# Reading the interface of a minibinder against a mycobacterial CoA transferase

The target was the probable succinyl-CoA:3-ketoacid coenzyme A transferase subunit A of Mycobacterium tuberculosis, and the starting design was a three-helix minibinder of 67 residues. All structures and binding effects here were computed rather than measured, and may be mistaken.

Target sequence: MDKVVATAAEAVADIANGSSLAVGGFGLCGIPEALIAALVDSGVTDLETVSNNCGIDGVGLGLLLQHKRIRRTVSSYVGENKEFARQFLAGELEVELTPQGTLAERLRAGGMGIPAFYTPAGVGTQVADGGLPWRYDASGGVAVVSPAKETREFDGVTYVLERGIRTDFALVHAWQGDRHGNLMYRHAAANFNPECASAGRITIAEVEHLVEPGEIDPATVHTPGVFVHRVVHVPNPAKKIERETVRQ

Starting design: GKEETIEWIMDQYKQFMLELKDEFIDYGFTPKEFDKWLRWLLKNFRLALEEGSDEQLQEVVEAFKRR

Modelled complex:
Amino acid sequence: MDKVVATAAEAVADIANGSSLAVGGFGLCGIPEALIAALVDSGVTDLETVSNNCGIDGVGLGLLLQHKRIRRTVSSYVGENKEFARQFLAGELEVELTPQGTLAERLRAGGMGIPAFYTPAGVGTQVADGGLPWRYDASGGVAVVSPAKETREFDGVTYVLERGIRTDFALVHAWQGDRHGNLMYRHAAANFNPECASAGRITIAEVEHLVEPGEIDPATVHTPGVFVHRVVHVPNPAKKIERETVRQ
Amino acid sequence: GKEETIEWIMDQYKQFMLELKDEFIDYGFTPKEFDKWLRWLLKNFRLALEEGSDEQLQEVVEAFKRR
Repeated sequence: MDKVVATAAEAVADIANGSSLAVGGFGLCGIPEALIAALVDSGVTDLETVSNNCGIDGVGLGLLLQHKRIRRTVSSYVGENKEFARQFLAGELEVELTPQGTLAERLRAGGMGIPAFYTPAGVGTQVADGGLPWRYDASGGVAVVSPAKETREFDGVTYVLERGIRTDFALVHAWQGDRHGNLMYRHAAANFNPECASAGRITIAEVEHLVEPGEIDPATVHTPGVFVHRVVHVPNPAKKIERETVRQ
Repeated sequence: GKEETIEWIMDQYKQFMLELKDEFIDYGFTPKEFDKWLRWLLKNFRLALEEGSDEQLQEVVEAFKRR
């Protein structure tokens, strides 16, 4: 099946207000920036995002934050994104902060159809017990707190139940892809993009190089085409991204 | 050990965020708002690191060393 879509705008056109998105990238590397820009142009609002981070002000998911398009995010890291902080403290943004490894495993589980799994991580902490502020109200009080998680004992060891994550869409960036949706990532861009790709009910990939099926060595395919539904060729994405990646 | 690694990371992260304080103030934060943000951030990030594997913690260490 030919999965190539002519433009980023066409590729994201059916993403409705309130949709959940898994978004690839690690730091400022491997960010699907053309797809994100197309989302901004579509005017979509109230998005729920799952990502390693929300970028910096005006870059990556920071662009969506700048335009106030995100209602809730699950992220692993926040750095210099001032609009993220402002929206969170103002009660405009709900935030769950979770370690990258746990987030990656939740996405992987969701992509494999595994609804939940037990892990020893977080036992005996507020991660398990709940009560971490996730959202403030307009007065600066706490409106939403993290829930307590289920625990269970296996062979004398206590585990926390984590829920797999499946999103309405996933947006990923790859070095190469073919019309069947097979993807290859380069180096740091391989972080988080494969997990996001597996977790989307509809996975949309922007690829730097669109190649013919069979040109990607099967041993180097990182994301099999079965997980990918739309492919957009985005040549020459790299000038600003390369400079910022080197800095990280 | 793991505890020493987390403490090093937290120190680096705190220093990084404090270096940004003036940018946050220029953006419109009061000092109290920045302090509220910093307290929330450090608490949640430490909890996240404590959940992390040694491999994940080493990735964070390398990221801060390149800063």

The binder's helix 1 lay along the target's Tyr77–Glu80 loop and the helix beginning at Lys82. Binder Phe29, in the connecting loop, rested against that same target helix. Helix 2 set Trp37 and Trp40 on a hydrophobic patch around target Phe88, then continued toward target Pro99. Each step altered the parent sequence, meaning the best design up to that point.

## Step 1: A48D

Binder Ala48, in helix 2, sat against target Pro99. Carrying A48D, the binder was predicted to be far weaker than the parent sequence, which was kept. No reliable binding pose emerged. Aspartate is costly to strip of water, and in this setting it may have lacked a compensating partner.

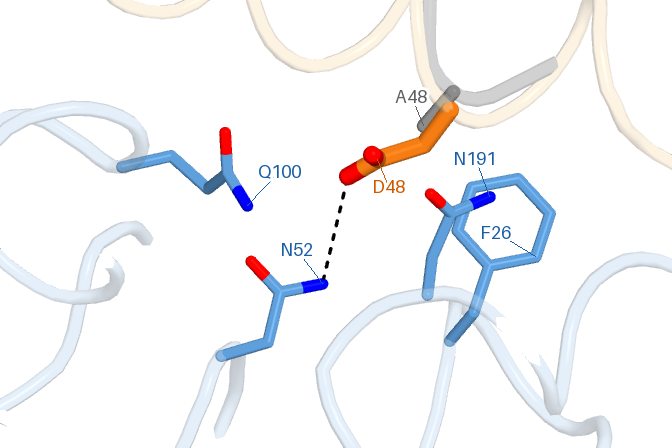
A48D near target Phe26, Asn52, Gln100 and Asn191, with the parent overlaid on the new pose (old side chain gray, new orange, target residues blue). Throughout, dashed lines are the polar contacts of just the one model drawn; some don't hold up in repeat predictions, and the text doesn't count them.

## Step 2: M17N

Binder Met17, in helix 1, only grazed target Gly79. Were M17N adopted, the prediction ran, the target would be held far more weakly, so it was dropped. The binder could not be placed confidently. So faint a contact hardly explained this; perhaps asparagine, a poor helix former, unsettled the binder itself.

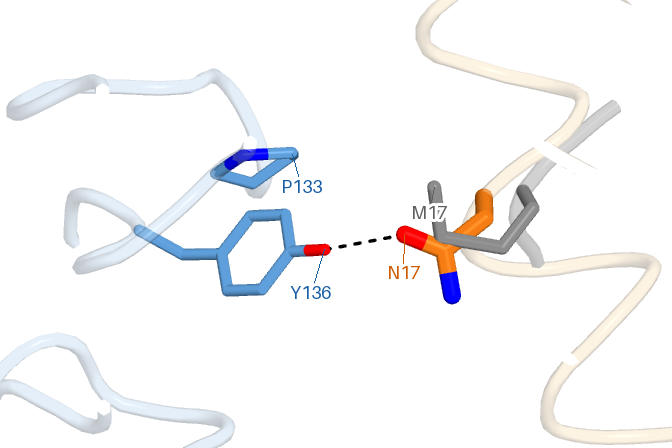
M17N near target Pro133 and Tyr136, with the parent overlaid on the new pose.

## Step 3: F29Y, F45T and R66D

Binder Phe29 touched target Ala85, Arg86 and Leu89, Phe45 in helix 2 met target Tyr77, and Arg66 in helix 3 had no lasting partner. The trio was evaluated for its effect on binding, and the computed call was strongly unfavorable. The parent stayed. With no dependable pose, no single substitution could be blamed.

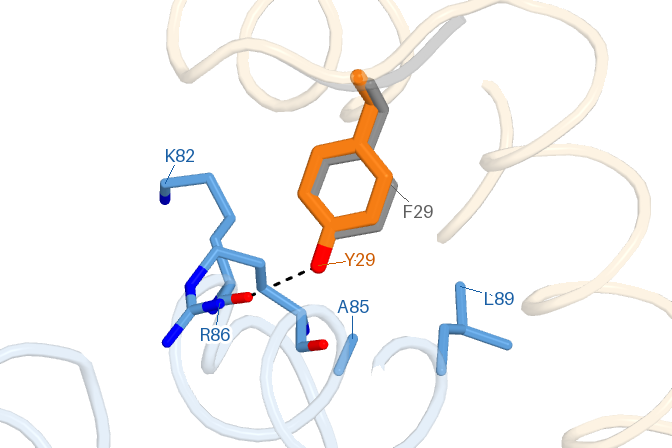
F29Y beside target Lys82, Ala85, Arg86 and Leu89.

## Step 4: N44L

Binder Asn44, in helix 2, lay against target Leu97. With N44L, the modelled binder appeared to bind about as tightly, and the parent was retained. Leucine kept that contact while small gains and losses occurred elsewhere, suggesting that the site accepted either a polar or a nonpolar side chain of this size.

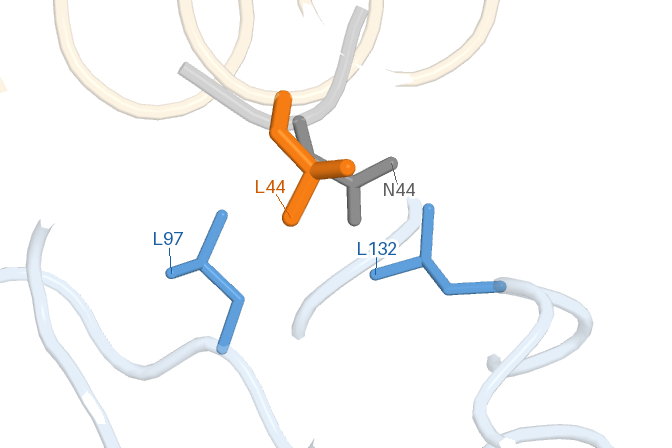
N44L beside target Leu97 and Leu132.

## Step 5: W37Y and A48D

Binder Trp37 covered target Val78, Phe84, Ala85 and Phe88, while Ala48 met target Pro99. The binder with W37Y and A48D was expected to bind far less avidly than the parent sequence and was set aside. Its placement was uncertain. A48D alone had done similar harm, so little could be inferred about W37Y.

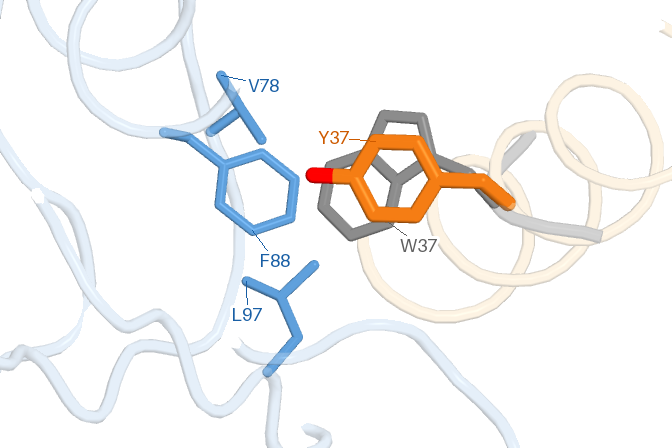
W37Y near target Val78, Phe88 and Leu97, with the parent overlaid on the new pose.

## Step 6: M17S, Y27H and K36N

Binder Met17 brushed target Gly79. Tyr27, in helix 1, lay on target Lys82, Glu83 and Arg86, hydrogen-bonding to Glu83. Lys36, in helix 2, touched target Leu89 and Tyr136 and bonded to the Gly140 backbone. Carrying all three substitutions, the binder was predicted to be much weaker, and the parent stood. No trustworthy pose remained; shortening three side chains may have removed too much support.

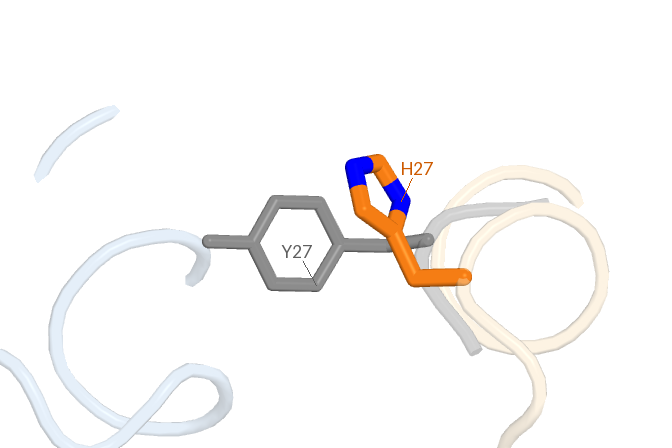
Y27H with the parent overlaid on the new pose and no target residue near enough to draw.

## Step 7: E23Q, F24Y and L47V

In the binder's helix 1, Glu23 formed a salt bridge with target Lys82, which Phe24 also touched. Leu47, in helix 2, met target Thr125 and Leu132. Were these substitutions adopted, the target was expected to be held about equally tightly, so the parent remained.

Gln23 hydrogen-bonded to target Arg243, Tyr24 added a bond to the target's Gly79 backbone, and Val47 traded target Leu132 for Val127. The new bonds may have offset the lost salt bridge.

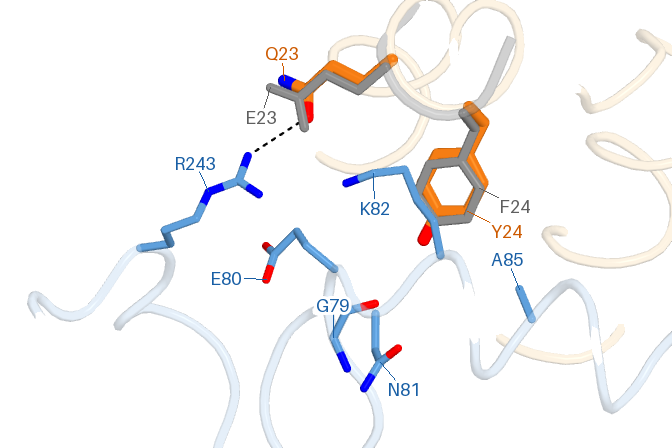
F24Y and E23Q among target Gly79, Glu80, Asn81, Lys82, Ala85 and Arg243.

## Step 8: F45Y and A48D

Binder Phe45 and Ala48 rested on target Tyr77 and Pro99, respectively. The pair of substitutions was assessed for binding, and the prediction was strongly unfavorable, leaving the parent in place. The binder had no well-defined pose. The aspartate could account for that, leaving the tyrosine's effect unknown.

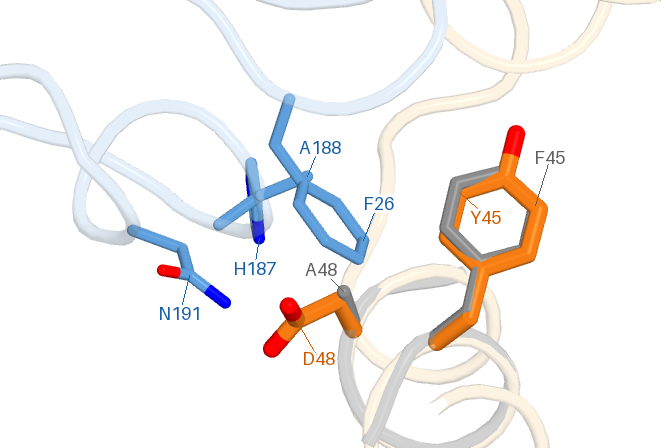
A48D and F45Y with target Phe26, His187, Ala188 and Asn191, the parent overlaid on the new pose.

## Step 9: F29M

The binder's loop residue Phe29 leaned on target Ala85, Arg86 and Leu89. With F29M, the binder appeared in the prediction to bind far less tightly, and the substitution was discarded. No convincing pose was found. Hydrophobicity alone seemed insufficient, perhaps because flexible methionine braced the loop poorly.

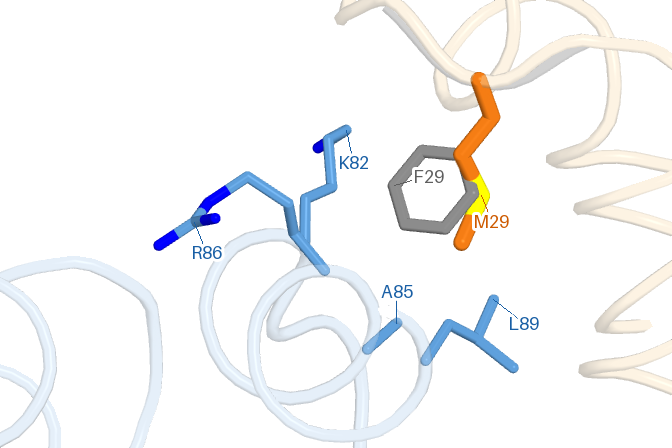
F29M beside target Lys82, Ala85, Arg86 and Leu89.

## Step 10: F16L, F24Y and Y27R

Along the binder's helix 1, Phe16 touched target Gly79, Phe24 met target Lys82, and Tyr27 spanned target Lys82, Glu83 and Arg86. The binder with these substitutions was expected to bind less avidly than the parent sequence, which was kept.

Leu16 shifted to target Arg247, Tyr24 stayed on target Lys82, and Arg27 formed salt bridges with target Asp57 and Glu83 but left Arg86. Salt bridges compete with water, and these may not have repaid the loss of two aromatic rings.

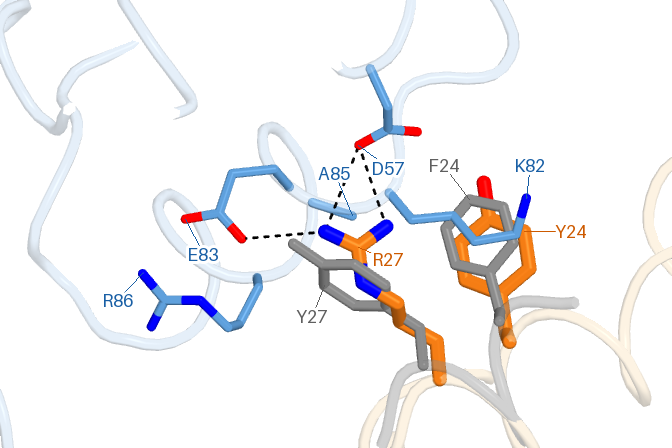
Y27R and F24Y among target Asp57, Lys82, Glu83, Ala85 and Arg86.

## Step 11: F45Y

Binder Phe45 lay against target Tyr77. Carrying F45Y alone, the binder was predicted to be far stronger, and it became the parent sequence.

Tyr45 itself only skimmed target Val246. However, binder Tyr13 gained a hydrogen bond to target Tyr77 and contact with Val246, and binder Phe16 reached target Glu80. The hydroxyl may have helped reseat the binder, since its own contacts did not explain so large a gain.

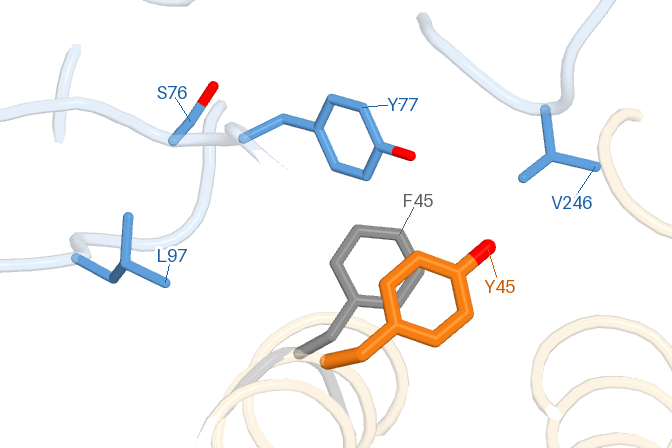
F45Y among target Ser76, Tyr77, Leu97 and Val246.

## Step 12: F29D and A48Y

Binder Phe29 now touched target Lys82 as well as Ala85, Arg86 and Leu89, and Ala48 still met target Pro99. Were F29D and A48Y adopted, the predicted hold on the target would be far weaker, so neither was kept. The pose was unresolved. Charge on a packing surface or crowding at position 48 could have been responsible.

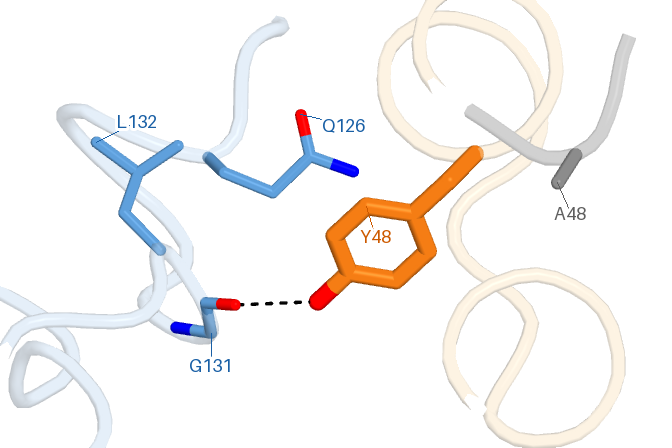
A48Y near target Gln126, Gly131 and Leu132, with the parent overlaid on the new pose.

## Step 13: F29T and E51K

Binder Phe29 rested on the target helix from Lys82 to Leu89. Glu51, in helix 2, touched target Pro99 and Ala121 and hydrogen-bonded to Thr102. The pair was evaluated, and the computed verdict on binding was strongly unfavorable; the parent stayed. Without a reliable pose, reduced loop packing and the charge reversal were both plausible causes.

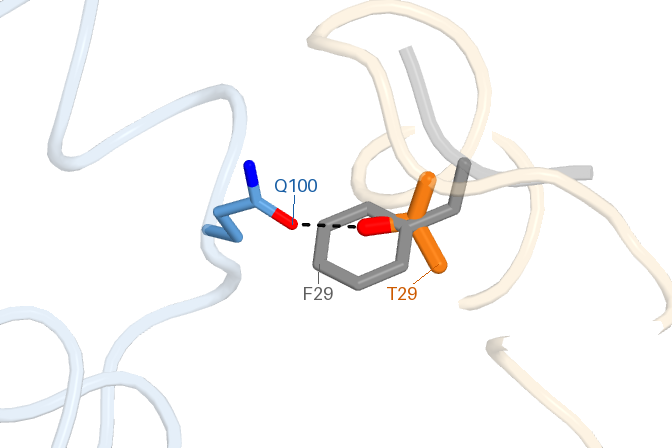
F29T near target Gln100, with the parent overlaid on the new pose.

## Step 14: L41V and K43V

In the binder's helix 2, Leu41 touched target Gly79, while Lys43 hydrogen-bonded to target Gln126 and lay on Leu132. With L41V and K43V, the modelled binder appeared to bind about as tightly, and the parent was unchanged. Val41 preserved its contact, whereas Val43 scarcely reached either partner, suggesting that the lysine's bond contributed little.

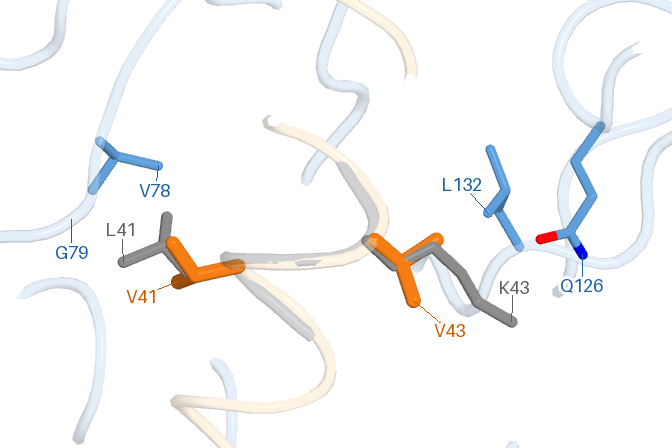
K43V and L41V with target Val78, Gly79, Gln126 and Leu132.

## Step 15: K43V

Here only binder Lys43, the partner of target Gln126 and Leu132, was replaced. The binder with K43V was expected to bind about as avidly as the parent sequence, which remained. Valine again made only glancing contact, and binder Tyr13 lost target Tyr77 while binder Leu41 gained target Val78. Position 43 seemed to bear little load.

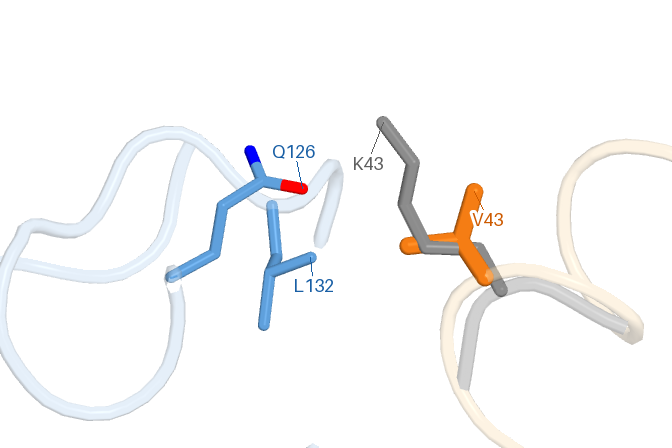
K43V beside target Gln126 and Leu132.

## Step 16: F16Y and W37Y

Binder Phe16 lay on target Glu80. Trp37 touched target Val78, Gly79, Phe84, Ala85 and Phe88 and hydrogen-bonded to the Gly79 backbone. Carrying F16Y and W37Y, the binder was predicted to be stronger and became the parent sequence.

Tyr16 added a hydrogen bond to target Glu80. Tyr37 kept the backbone bond and exchanged target Val78 and Phe88 for Leu89, while binder Trp40 gained target Phe84. Rings that both pack and donate hydrogen bonds probably suited this surface, though neither substitution could be credited separately.

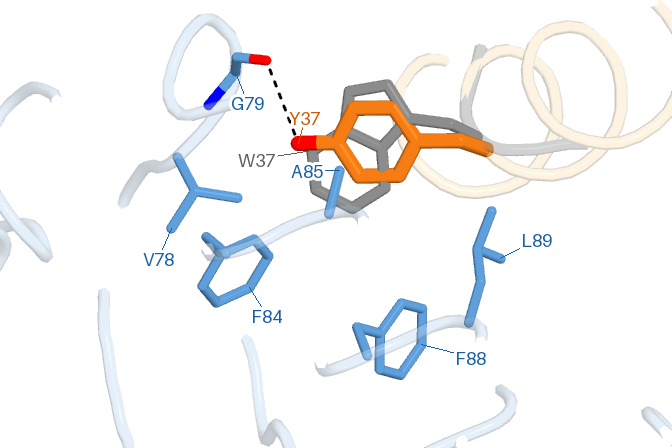
W37Y among target Val78, Gly79, Phe84, Ala85, Phe88 and Leu89.

## Step 17: Y13F and E50L

Binder Tyr13, in helix 1, touched and hydrogen-bonded to target Tyr77, while Glu50, in helix 2, brushed target Thr125. Were Y13F and E50L adopted, the predicted grip would be about equally tight, so the parent stood. Phe13 lay on target Tyr77 and Val246, and Leu50 stayed peripheral. The ring at position 13 apparently mattered more than its hydroxyl.

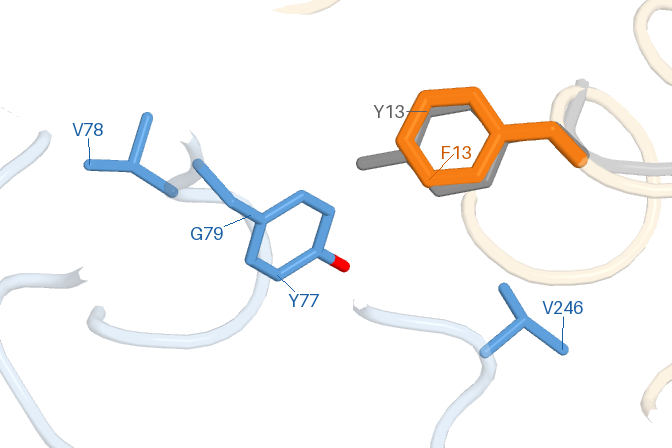
Y13F among target Tyr77, Val78, Gly79 and Val246.

## Step 18: A48S

Binder Ala48 still sat on target Pro99. A48S was evaluated for its effect on binding, and the computed call was neutral, so it was not carried forward. Serine lightly touched target Ser76, Pro99 and Gln100, suggesting room for a small polar group but no clear reward.

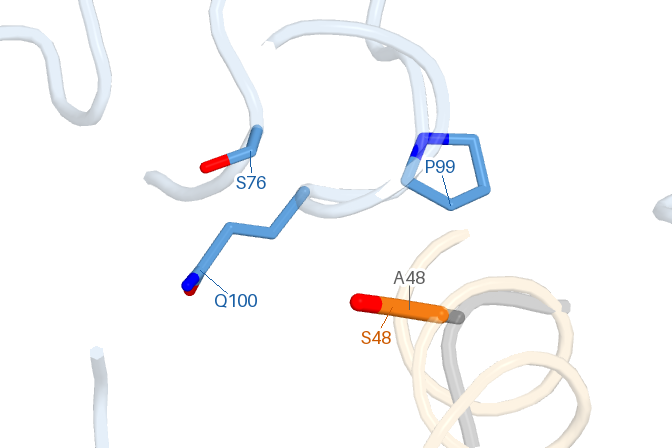
A48S beside target Ser76, Pro99 and Gln100.

## Step 19: F29L, K43V and A48D

Binder Phe29 contacted target Lys82, Ala85, Arg86 and Leu89, Lys43 engaged target Gln126 and Leu132, and Ala48 met target Pro99. With these substitutions, the modelled binder appeared to bind slightly more tightly, and all three were kept.

Leu29 retained target Arg86 and Leu89, binder Phe24 picked up target Ala85, and Val43 made little contact. Asp48 stayed on target Pro99, hydrogen-bonded to the Gln100 backbone and formed a salt bridge with Arg247. Those partners may have paid for a charge that fared badly in steps 1, 5 and 8, but which accompanying or earlier substitutions allowed this was not isolated.

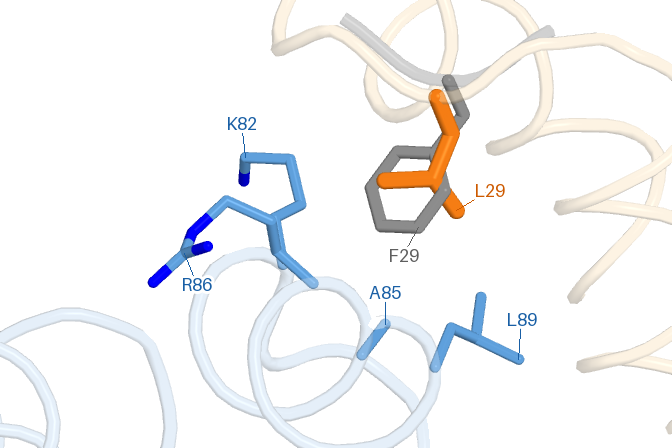
F29L beside target Lys82, Ala85, Arg86 and Leu89.

## What this target wanted from a binder

The best design came from step 19. It carried F16Y, F29L, W37Y, K43V, F45Y and A48D, had a confidently modelled interface, and was predicted to bind far better than the start.

Final design: GKEETIEWIMDQYKQYMLELKDEFIDYGLTPKEFDKYLRWLLVNYRLDLEEGSDEQLQEVVEAFKRR

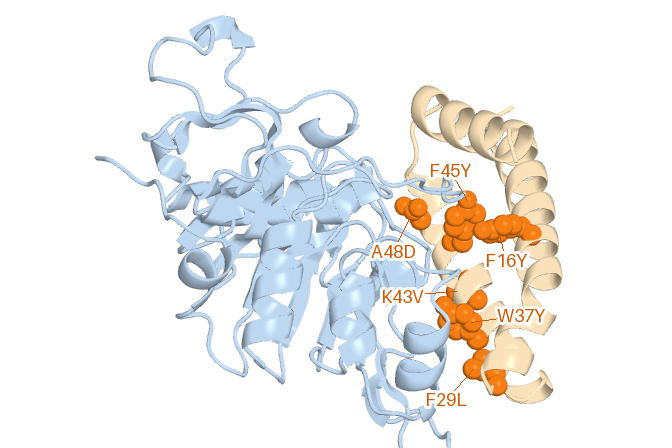
The final complex, with the target pale blue, the binder pale orange and side chains differing from the start as orange spheres.

The predictions favored tyrosine at binder position 45 most clearly; it ended against target Tyr77 and Arg247, bonded to the Val246 backbone. They also favored tyrosines at 16 and 37 together, bonding to target Glu80 and the Gly79 backbone. Binder Trp40, never varied, covered the hydrophobic patch, Tyr27 lay along the target helix, and either tyrosine or phenylalanine served at 13. Positions 43 and 44 tolerated the aliphatic replacements tried.

The predictions favored keeping methionine at binder position 17 and phenylalanine at 29, or leucine there in the final combination. They argued against short polar residues at 17 and methionine at 29, and every combination with a polar group at 29 fared poorly. Position 48 was safest with alanine or serine, with aspartate favored only in a design where its charge found partners on the target.